The starting design is an 89-residue minibinder set against GlvR, an HTH-type transcriptional regulator from Thomasclavelia ramosa; the target sequence used may be one domain of it. Structures and outcomes alike are computed here, not measured, so every statement about binding is a prediction.

Target sequence: MLINQLDDEIIKNLSQSELYILHYVYDHPDEVIDMSIQELAKAVAFSSATILRFCKKLNFSGFAEFKFALKQQNKEIANLKKPISSMDSITSLYDDID

Starting design: PSFEELVEEYPDLPPSLKKKIVKSYEENAKAAKELGIPLDELVDMYFKKKGIKFKSKDPKKKRLFRMLSLIFLKDLIKELKKKKKKKKQ

Backbone model:
């Protein structure tokens, strides 16, 4: 399952704290794959139990399976090379500011 | 309603996270004004840069997800400020 393309039903079931954890993962995908559950819990200022609940709501058996899926997703993104269109869009927007 | 009042509509957020969102909003709103880019557009640019596709039909959850993104805008804002200075030269 792609963590960047979660179904609406999964997103509906996430708590407000779990949405923040999701944001953190989106912003730090390469760092999270190298963290223990305790390190991630500290980074987001929640308990390890909260991290585990987040993983289970995403239909993973636990944090290890979640990290494996994230690592595979990171590999797929790296193989595509970050879309240049994202940077081109930022540059194009800048042309209109002045 | 004020932004602080909007944050209080989410009672299950820890108080420390609410404070972080409010602080980030204040800093980012100031930066948005200096850049001439509405804050909502900065959030959209952040999602595009990160490849985030958050699709929810719940308006309250969509708003929360966007409010949470404010915590993560600093690097994008730095990049845009650098580009604005170089383009003005």
């Amino acid at each position: 399952m792609l963590i960047n393309q979660l179904d609406d039903e999964i997103i509906k079931n996430l708590s407000q704290s779990e949405l923040y954890i999701l944001h953190y993962v989106y912003d730090h995908p390469d760092e999270v794959i190298d963290m223990s559950i305790q390190e991630l819990a500290k980074a987001v200022a929640f308990s390890s139990a909260t991290i585990l609940r987040f993983c289970k709501k995403l239909n993973f058996s636990g944090f290890a399976e979640f990290k494996f899926a994230l690592k595979q997703q990171n590999k797929e993104i790296a193989n595509l090379k970050k879309p240049i269109s994202s940077m081109d869009s930022i540059t194009s927007l800048y042309d209109d500011i002045d | 309603p004020s932004f602080e009042e909007l944050v209080e509509e989410y009672p299950d957020l820890p108080p420390s996270l609410k404070k972080k969102i409010v602080k980030s909003y204040e800093e980012n709103a100031k930066a948005a004004k200096e850049l001439g880019i509405p804050l909502d557009e900065l959030v959209d640019m952040y999602f595009k840069k990160k490849g985030i596709k958050f699709k929810s039909k719940d308006p309250k959850k969509k708003r929360l997800f966007r409010m949470l993104s404010l915590i993560f805008l600093k690097d994008l804002i730095k990049e845009l400020k650098k580009k604005k200075k170089k383009k003005k030269q």

In the starting model, the binder's helix 4 supplies much of the contact surface. Its Leu64, Phe65, Leu68, Ile71 and Phe72 lie against target residues running from Gln16 to His28, among them Leu19, Tyr20 and His23. Earlier in the binder, a loop places Asp12 and Leu13 on target Gln16 and Pro14 on target Phe46. At the end of helix 3, binder Lys50 forms a salt bridge with target Asp27. The loop that follows brings Ile52 to target Tyr26 and Phe54 to target Ile11 and Leu19. Binder Lys61, near the start of helix 4, reaches the target's Ile11, Lys12 and Leu14.

The starting design is the first template.

## Trial 1: G51R

This swap replaces Gly51, in the binder loop after helix 3, with arginine. The variant is predicted to bind more tightly and becomes the template. Gly51 makes only marginal contact with target Asn4; Arg51 forms a backbone hydrogen bond to Asn4 and rests against target Ile77. The likely benefit is the added side chain, which gives this loop a surface that glycine lacks.

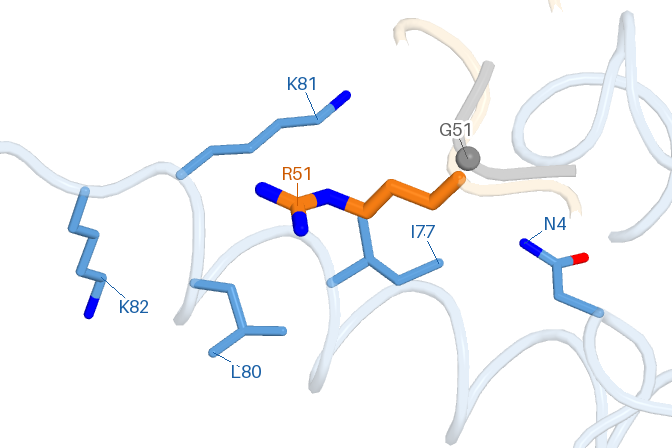
G51R, with the old side chain in gray, the new one in orange and target residues, including Asn4 and Ile77, in blue. Here and below, any dashes link polar atoms that lie close in one sampled model; the text counts only contacts that most of the models share.

## Trial 2: I52F

The next loop residue, Ile52, becomes phenylalanine. The modelled interface deteriorates, and the template stays as it is. Ile52 sits on target Tyr26; Phe52 keeps that contact and adds Asn4. Elsewhere, binder Lys50 loses its hydrogen bond to the backbone of Asp27, and Lys53 leaves target Gln5. The larger ring may fit only by disturbing its neighbours.

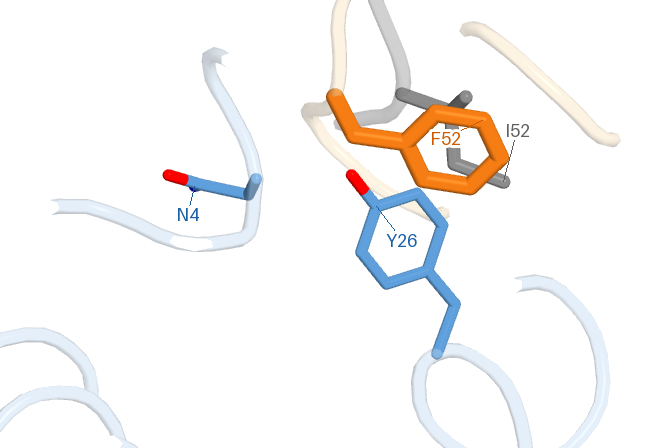
I52F, with the old binder laid onto the new pose, beside target Asn4 and Tyr26.

## Trial 3: M45I

Met45, on the binder's helix 3, becomes isoleucine. By the score the two designs are about level, so the template is kept. Met45 has no steady target contact, whereas Ile45 touches target Ile90 and Leu93. One nonpolar side chain replaces another, and the new contacts bring no clear predicted gain.

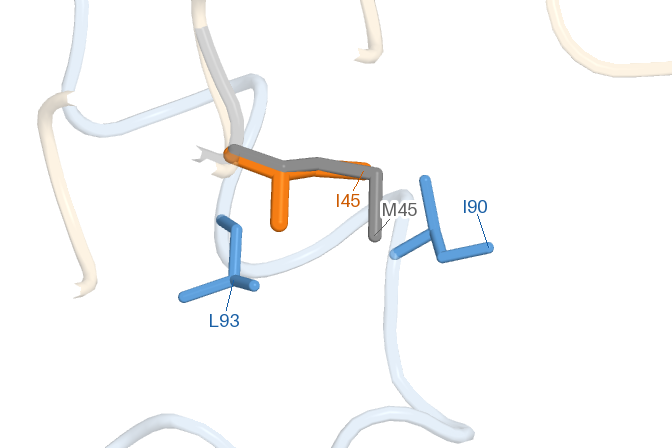
M45I, with the old binder laid onto the new pose, beside target Ile90 and Leu93.

## Trial 4: F65R

Phe65, on helix 4, becomes arginine. The variant is predicted to bind far more weakly and is not carried forward. Phe65 lies against target Leu22, His23 and Tyr26, and its backbone hydrogen-bonds to His23. The model does not place Arg65 reliably, so its new contacts cannot be described. A plausible reason for the loss is that a charged side chain suits this largely nonpolar, aromatic surface poorly.

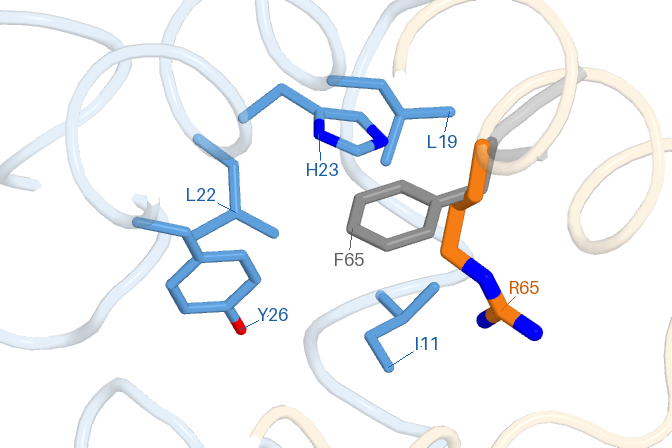
F65R, with the variant laid onto the earlier design's pose, near target Ile11, Leu19, Leu22, His23 and Tyr26.

## Trial 5: L68A

Leu68, one turn further along helix 4, is cut back to alanine. This brings a large predicted loss, and the template is unchanged. Leu68 covers target Leu19, Tyr20 and His23; Ala68 keeps only His23. The shorter side chain probably gives up too much nonpolar contact.

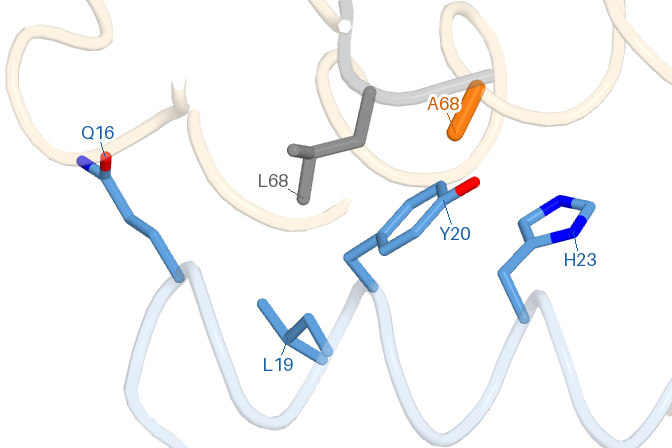
L68A beside target Gln16, Leu19, Tyr20 and His23.

## Trial 6: I71L

Ile71, also on helix 4, becomes leucine. The predicted binding is essentially unchanged, and the template stays in place. Both side chains rest on target Tyr20. They are nonpolar and equal in size, which would explain why the model hardly distinguishes them.

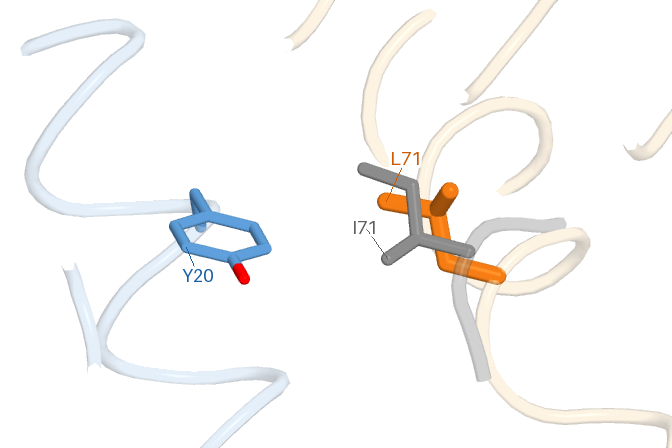
I71L beside target Tyr20.

## Trial 7: F65L

Position 65 is swapped again, this time from phenylalanine to leucine. The variant is far inferior by the score, and the template remains. Leu65 keeps the backbone hydrogen bond to His23 and touches target Leu19 and His23, but loses Leu22 and Tyr26. Binder Phe54 moves onto Leu22, His23 and Tyr26, while Lys50 and Lys61 each lose a hydrogen bond to the target's backbone. Nonpolar character alone seems insufficient here; the aromatic ring's size and shape may matter.

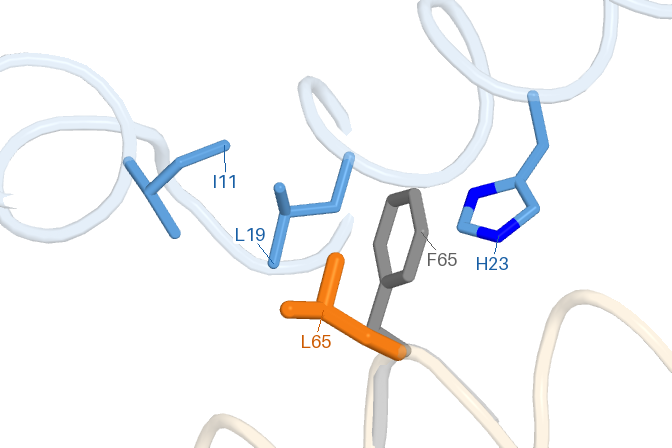
F65L, with the old binder laid onto the new pose, beside target Ile11, Leu19 and His23.

## Trial 8: E41S and M45I

Two helix 3 swaps come together: Glu41 to serine and Met45 to isoleucine. The pair is superior by the score and becomes the template. Neither position has a steady target contact before or after, so the contacts do not explain the gain. M45I alone is about neutral in Trial 3, which points to E41S or to the combination, but E41S is not tested by itself.

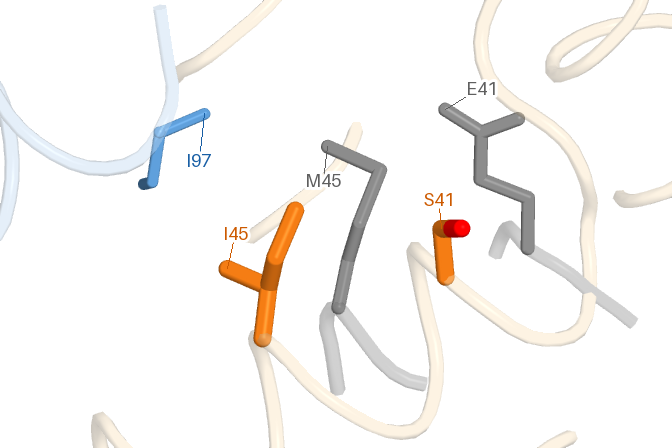
E41S and M45I on the binder, with target Ile97.

## Trial 9: D12P and L80V

Asp12, in the binder's early loop, becomes proline, and Leu80, on helix 4, becomes valine. Together they are predicted to bind more weakly, and the template holds. Asp12 touches target Gln16 and gives it a backbone hydrogen bond; Pro12 has no steady contact. The neighbouring Tyr10 and Leu13 also lose contacts with Gln16. Val80 gains target Ile90 and Tyr94, where Leu80 has no steady contact. Proline's rigidity may disturb the loop, but the paired test cannot assign the loss to either swap.

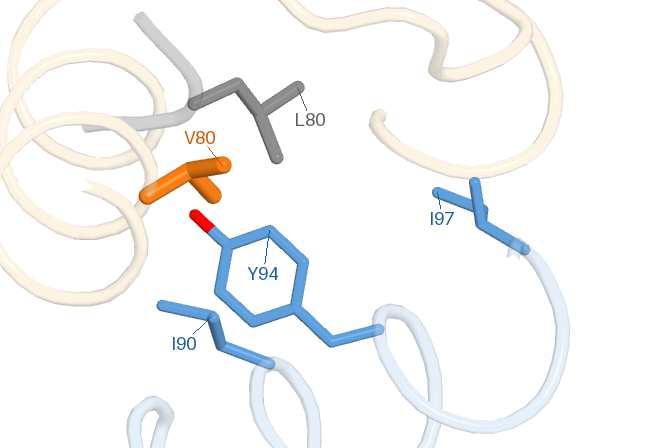
L80V, one of this trial's two swaps, beside target Ile90, Tyr94 and Ile97.

## Trial 10: F47Y and F65E

Phe47, on helix 3, becomes tyrosine, while Phe65 becomes glutamate. The modelled interface deteriorates, so neither swap is kept. Phe47 makes slight contact with target His23, and Tyr47 sits more firmly on it. Glu65 touches Leu19 and His23 but gives up Leu22, Tyr26 and the backbone hydrogen bond to His23. A negative charge is probably a poor match for the nonpolar part of this surface, though the two effects are not separated.

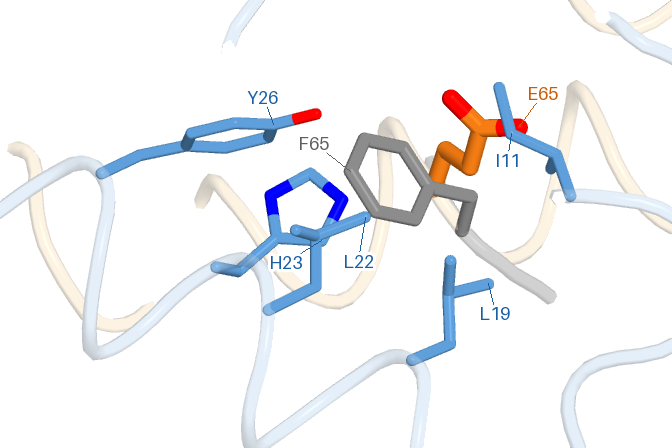
F65E, one of this trial's two swaps, near target Ile11, Leu19, Leu22, His23 and Tyr26.

## Trial 11: L64F

Leu64, on helix 4, becomes phenylalanine. There is a predicted loss, and the template stands. Both side chains lie on target Gln16 and Leu19, and binder Phe65 even gains contact with Leu19. The contacts therefore do not account for the result; the bulk of the ring may be harder to accommodate.

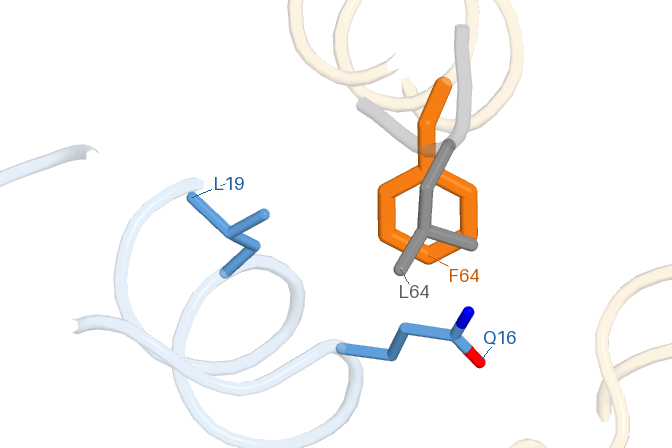
L64F beside target Gln16 and Leu19.

## Trial 12: L13Y

Leu13, in the early loop, becomes tyrosine. The variant is predicted to bind much more weakly, and the template is retained. Leu13 touches target Gln16 and hydrogen-bonds to it through its backbone. Tyr13 instead uses its side chain to reach the Gln16 backbone, and adds contacts with Tyr20 and Phe46. This longer list of contacts does not explain the drop, although a larger, more polar side chain may carry costs that contacts do not show.

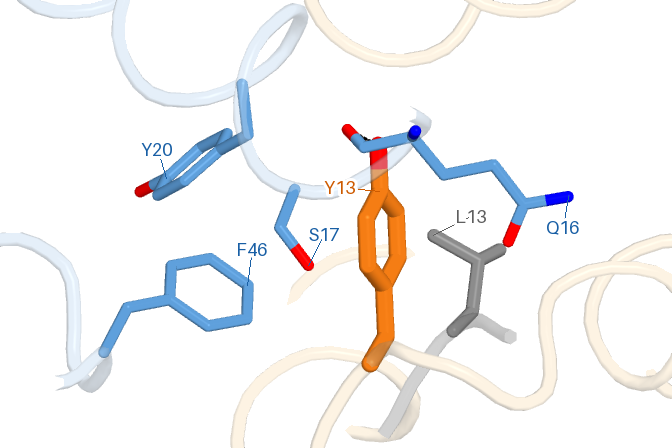
L13Y beside target Gln16, Ser17, Tyr20 and Phe46.

## Trial 13: K61L

Lys61, near the start of helix 4, becomes leucine. The modelled interface improves, and this variant becomes the template. Lys61 hydrogen-bonds to the backbone of target Ile11, Lys12 and Leu14; Leu61 gives up those bonds but still covers Ile11 and Lys12. A nonpolar side chain may suit Ile11 better, and the swap also removes a positive charge near the target's own Lys12.

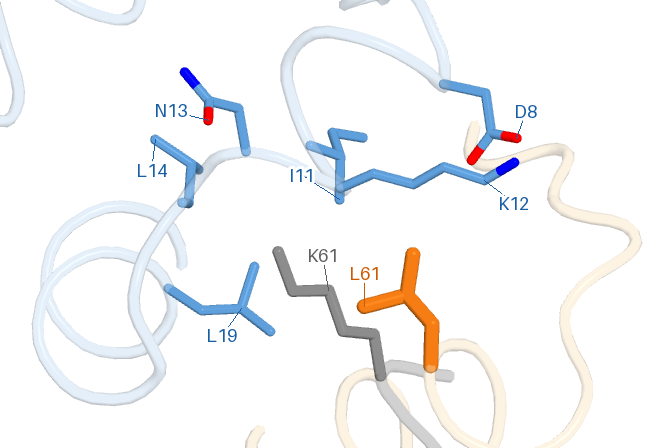
K61L beside target Asp8, Ile11, Lys12, Asn13, Leu14 and Leu19.

## Trial 14: R51G and F72Y

Arg51 returns to glycine, and Phe72, on helix 4, becomes tyrosine. The pair is far inferior by the score, and the template is kept. Gly51 loses Ile77 and makes only slight contact with Asn4. Phe72 lies among target Tyr20, His23, Tyr24, Asp27 and His28; Tyr72 keeps only His23 and Asp27. The whole pose shifts, and this test alone cannot divide the loss between the swaps.

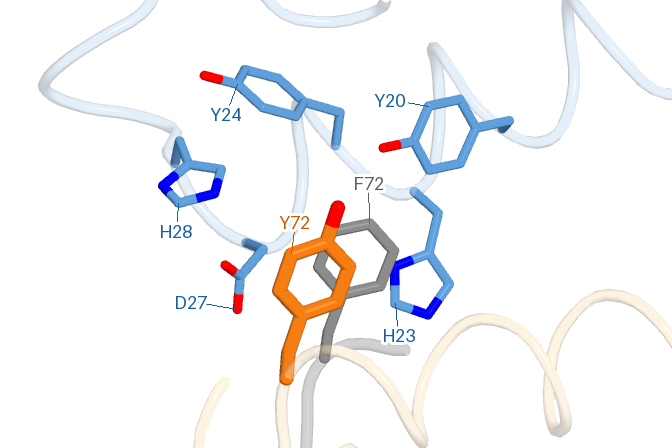
F72Y, one of this trial's two swaps, near target Tyr20, His23, Tyr24, Asp27 and His28.

## Trial 15: F72Y

Here Phe72 becomes tyrosine while Arg51 stays. The predicted loss is again large, and the template does not change. Tyr72 gains a hydrogen bond to target Tyr20 and keeps His23, Asp27 and His28, but loses Tyr24 as the pose shifts. The added hydroxyl group is probably unwelcome in this aromatic setting. This swap alone is enough for a large predicted loss.

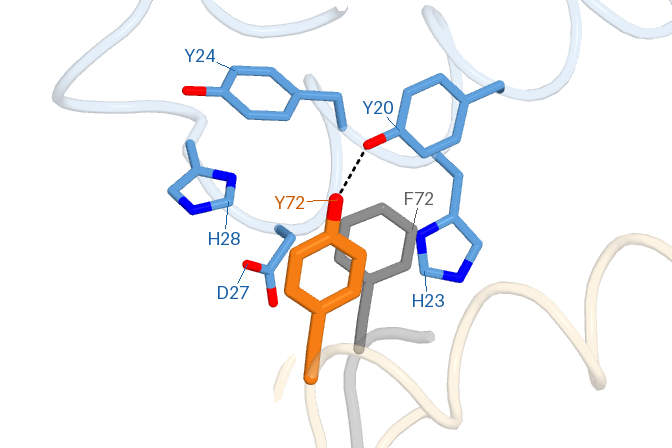
F72Y near target Tyr20, His23, Tyr24, Asp27 and His28.

## Trial 16: R51G

Now only Arg51 is returned to glycine. The variant is predicted to bind more weakly, and the template remains. Gly51 forms a backbone hydrogen bond to Asn4 but loses Ile77, and Lys50 loses its own backbone bond to Asn4. The backbone bond at position 51 evidently does not make up for the missing side chain, in line with Trial 1.

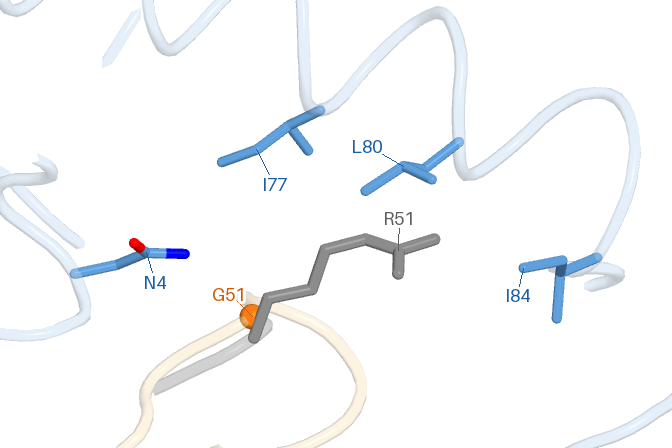
R51G near target Asn4, Ile77, Leu80 and Ile84.

## The overall best and what the target favors

The overall best is the template set in Trial 13, carrying E41S, M45I, G51R and K61L. It is predicted to bind far more tightly than the starting design.

Final design: PSFEELVEEYPDLPPSLKKKIVKSYEENAKAAKELGIPLDSLVDIYFKKKRIKFKSKDPKLKRLFRMLSLIFLKDLIKELKKKKKKKKQ

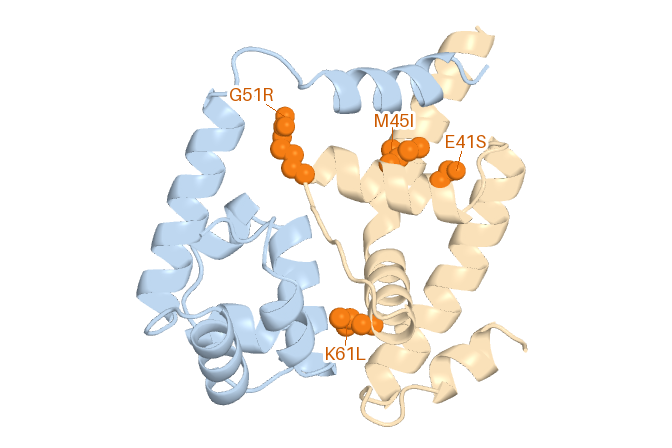
The whole final complex, with the target in pale blue, the binder in pale orange and the side chains that differ from the start as orange spheres.

The predictions favor a nonpolar helix 4 laid against the target's Leu19, Tyr20 and His23. Phenylalanine is the best choice tried at position 65: arginine and leucine each cost heavily, and glutamate fares worse in a paired test. Position 72 also favors phenylalanine, since even tyrosine's hydroxyl is costly. Position 68 needs more than alanine, with leucine doing well, while 71 accepts isoleucine or leucine. At 64, leucine is preferred to phenylalanine.

At the edges, leucine is favored over lysine at position 61, beside target Ile11, and arginine over glycine at 51, beside target Ile77. Leucine at 13 and isoleucine at 52 both outperform larger aromatic residues, so extra contacts are no guarantee of a better prediction. Lys50, paired with target Asp27, looks sensible to keep but is never swapped.

Some doubt remains. Serine at 41 is supported only alongside isoleucine at 45, and the loss with proline at 12 comes with a second swap. The safest reading is to avoid charge at 65, added polarity at 72 and needless bulk at 13, 52 and 64.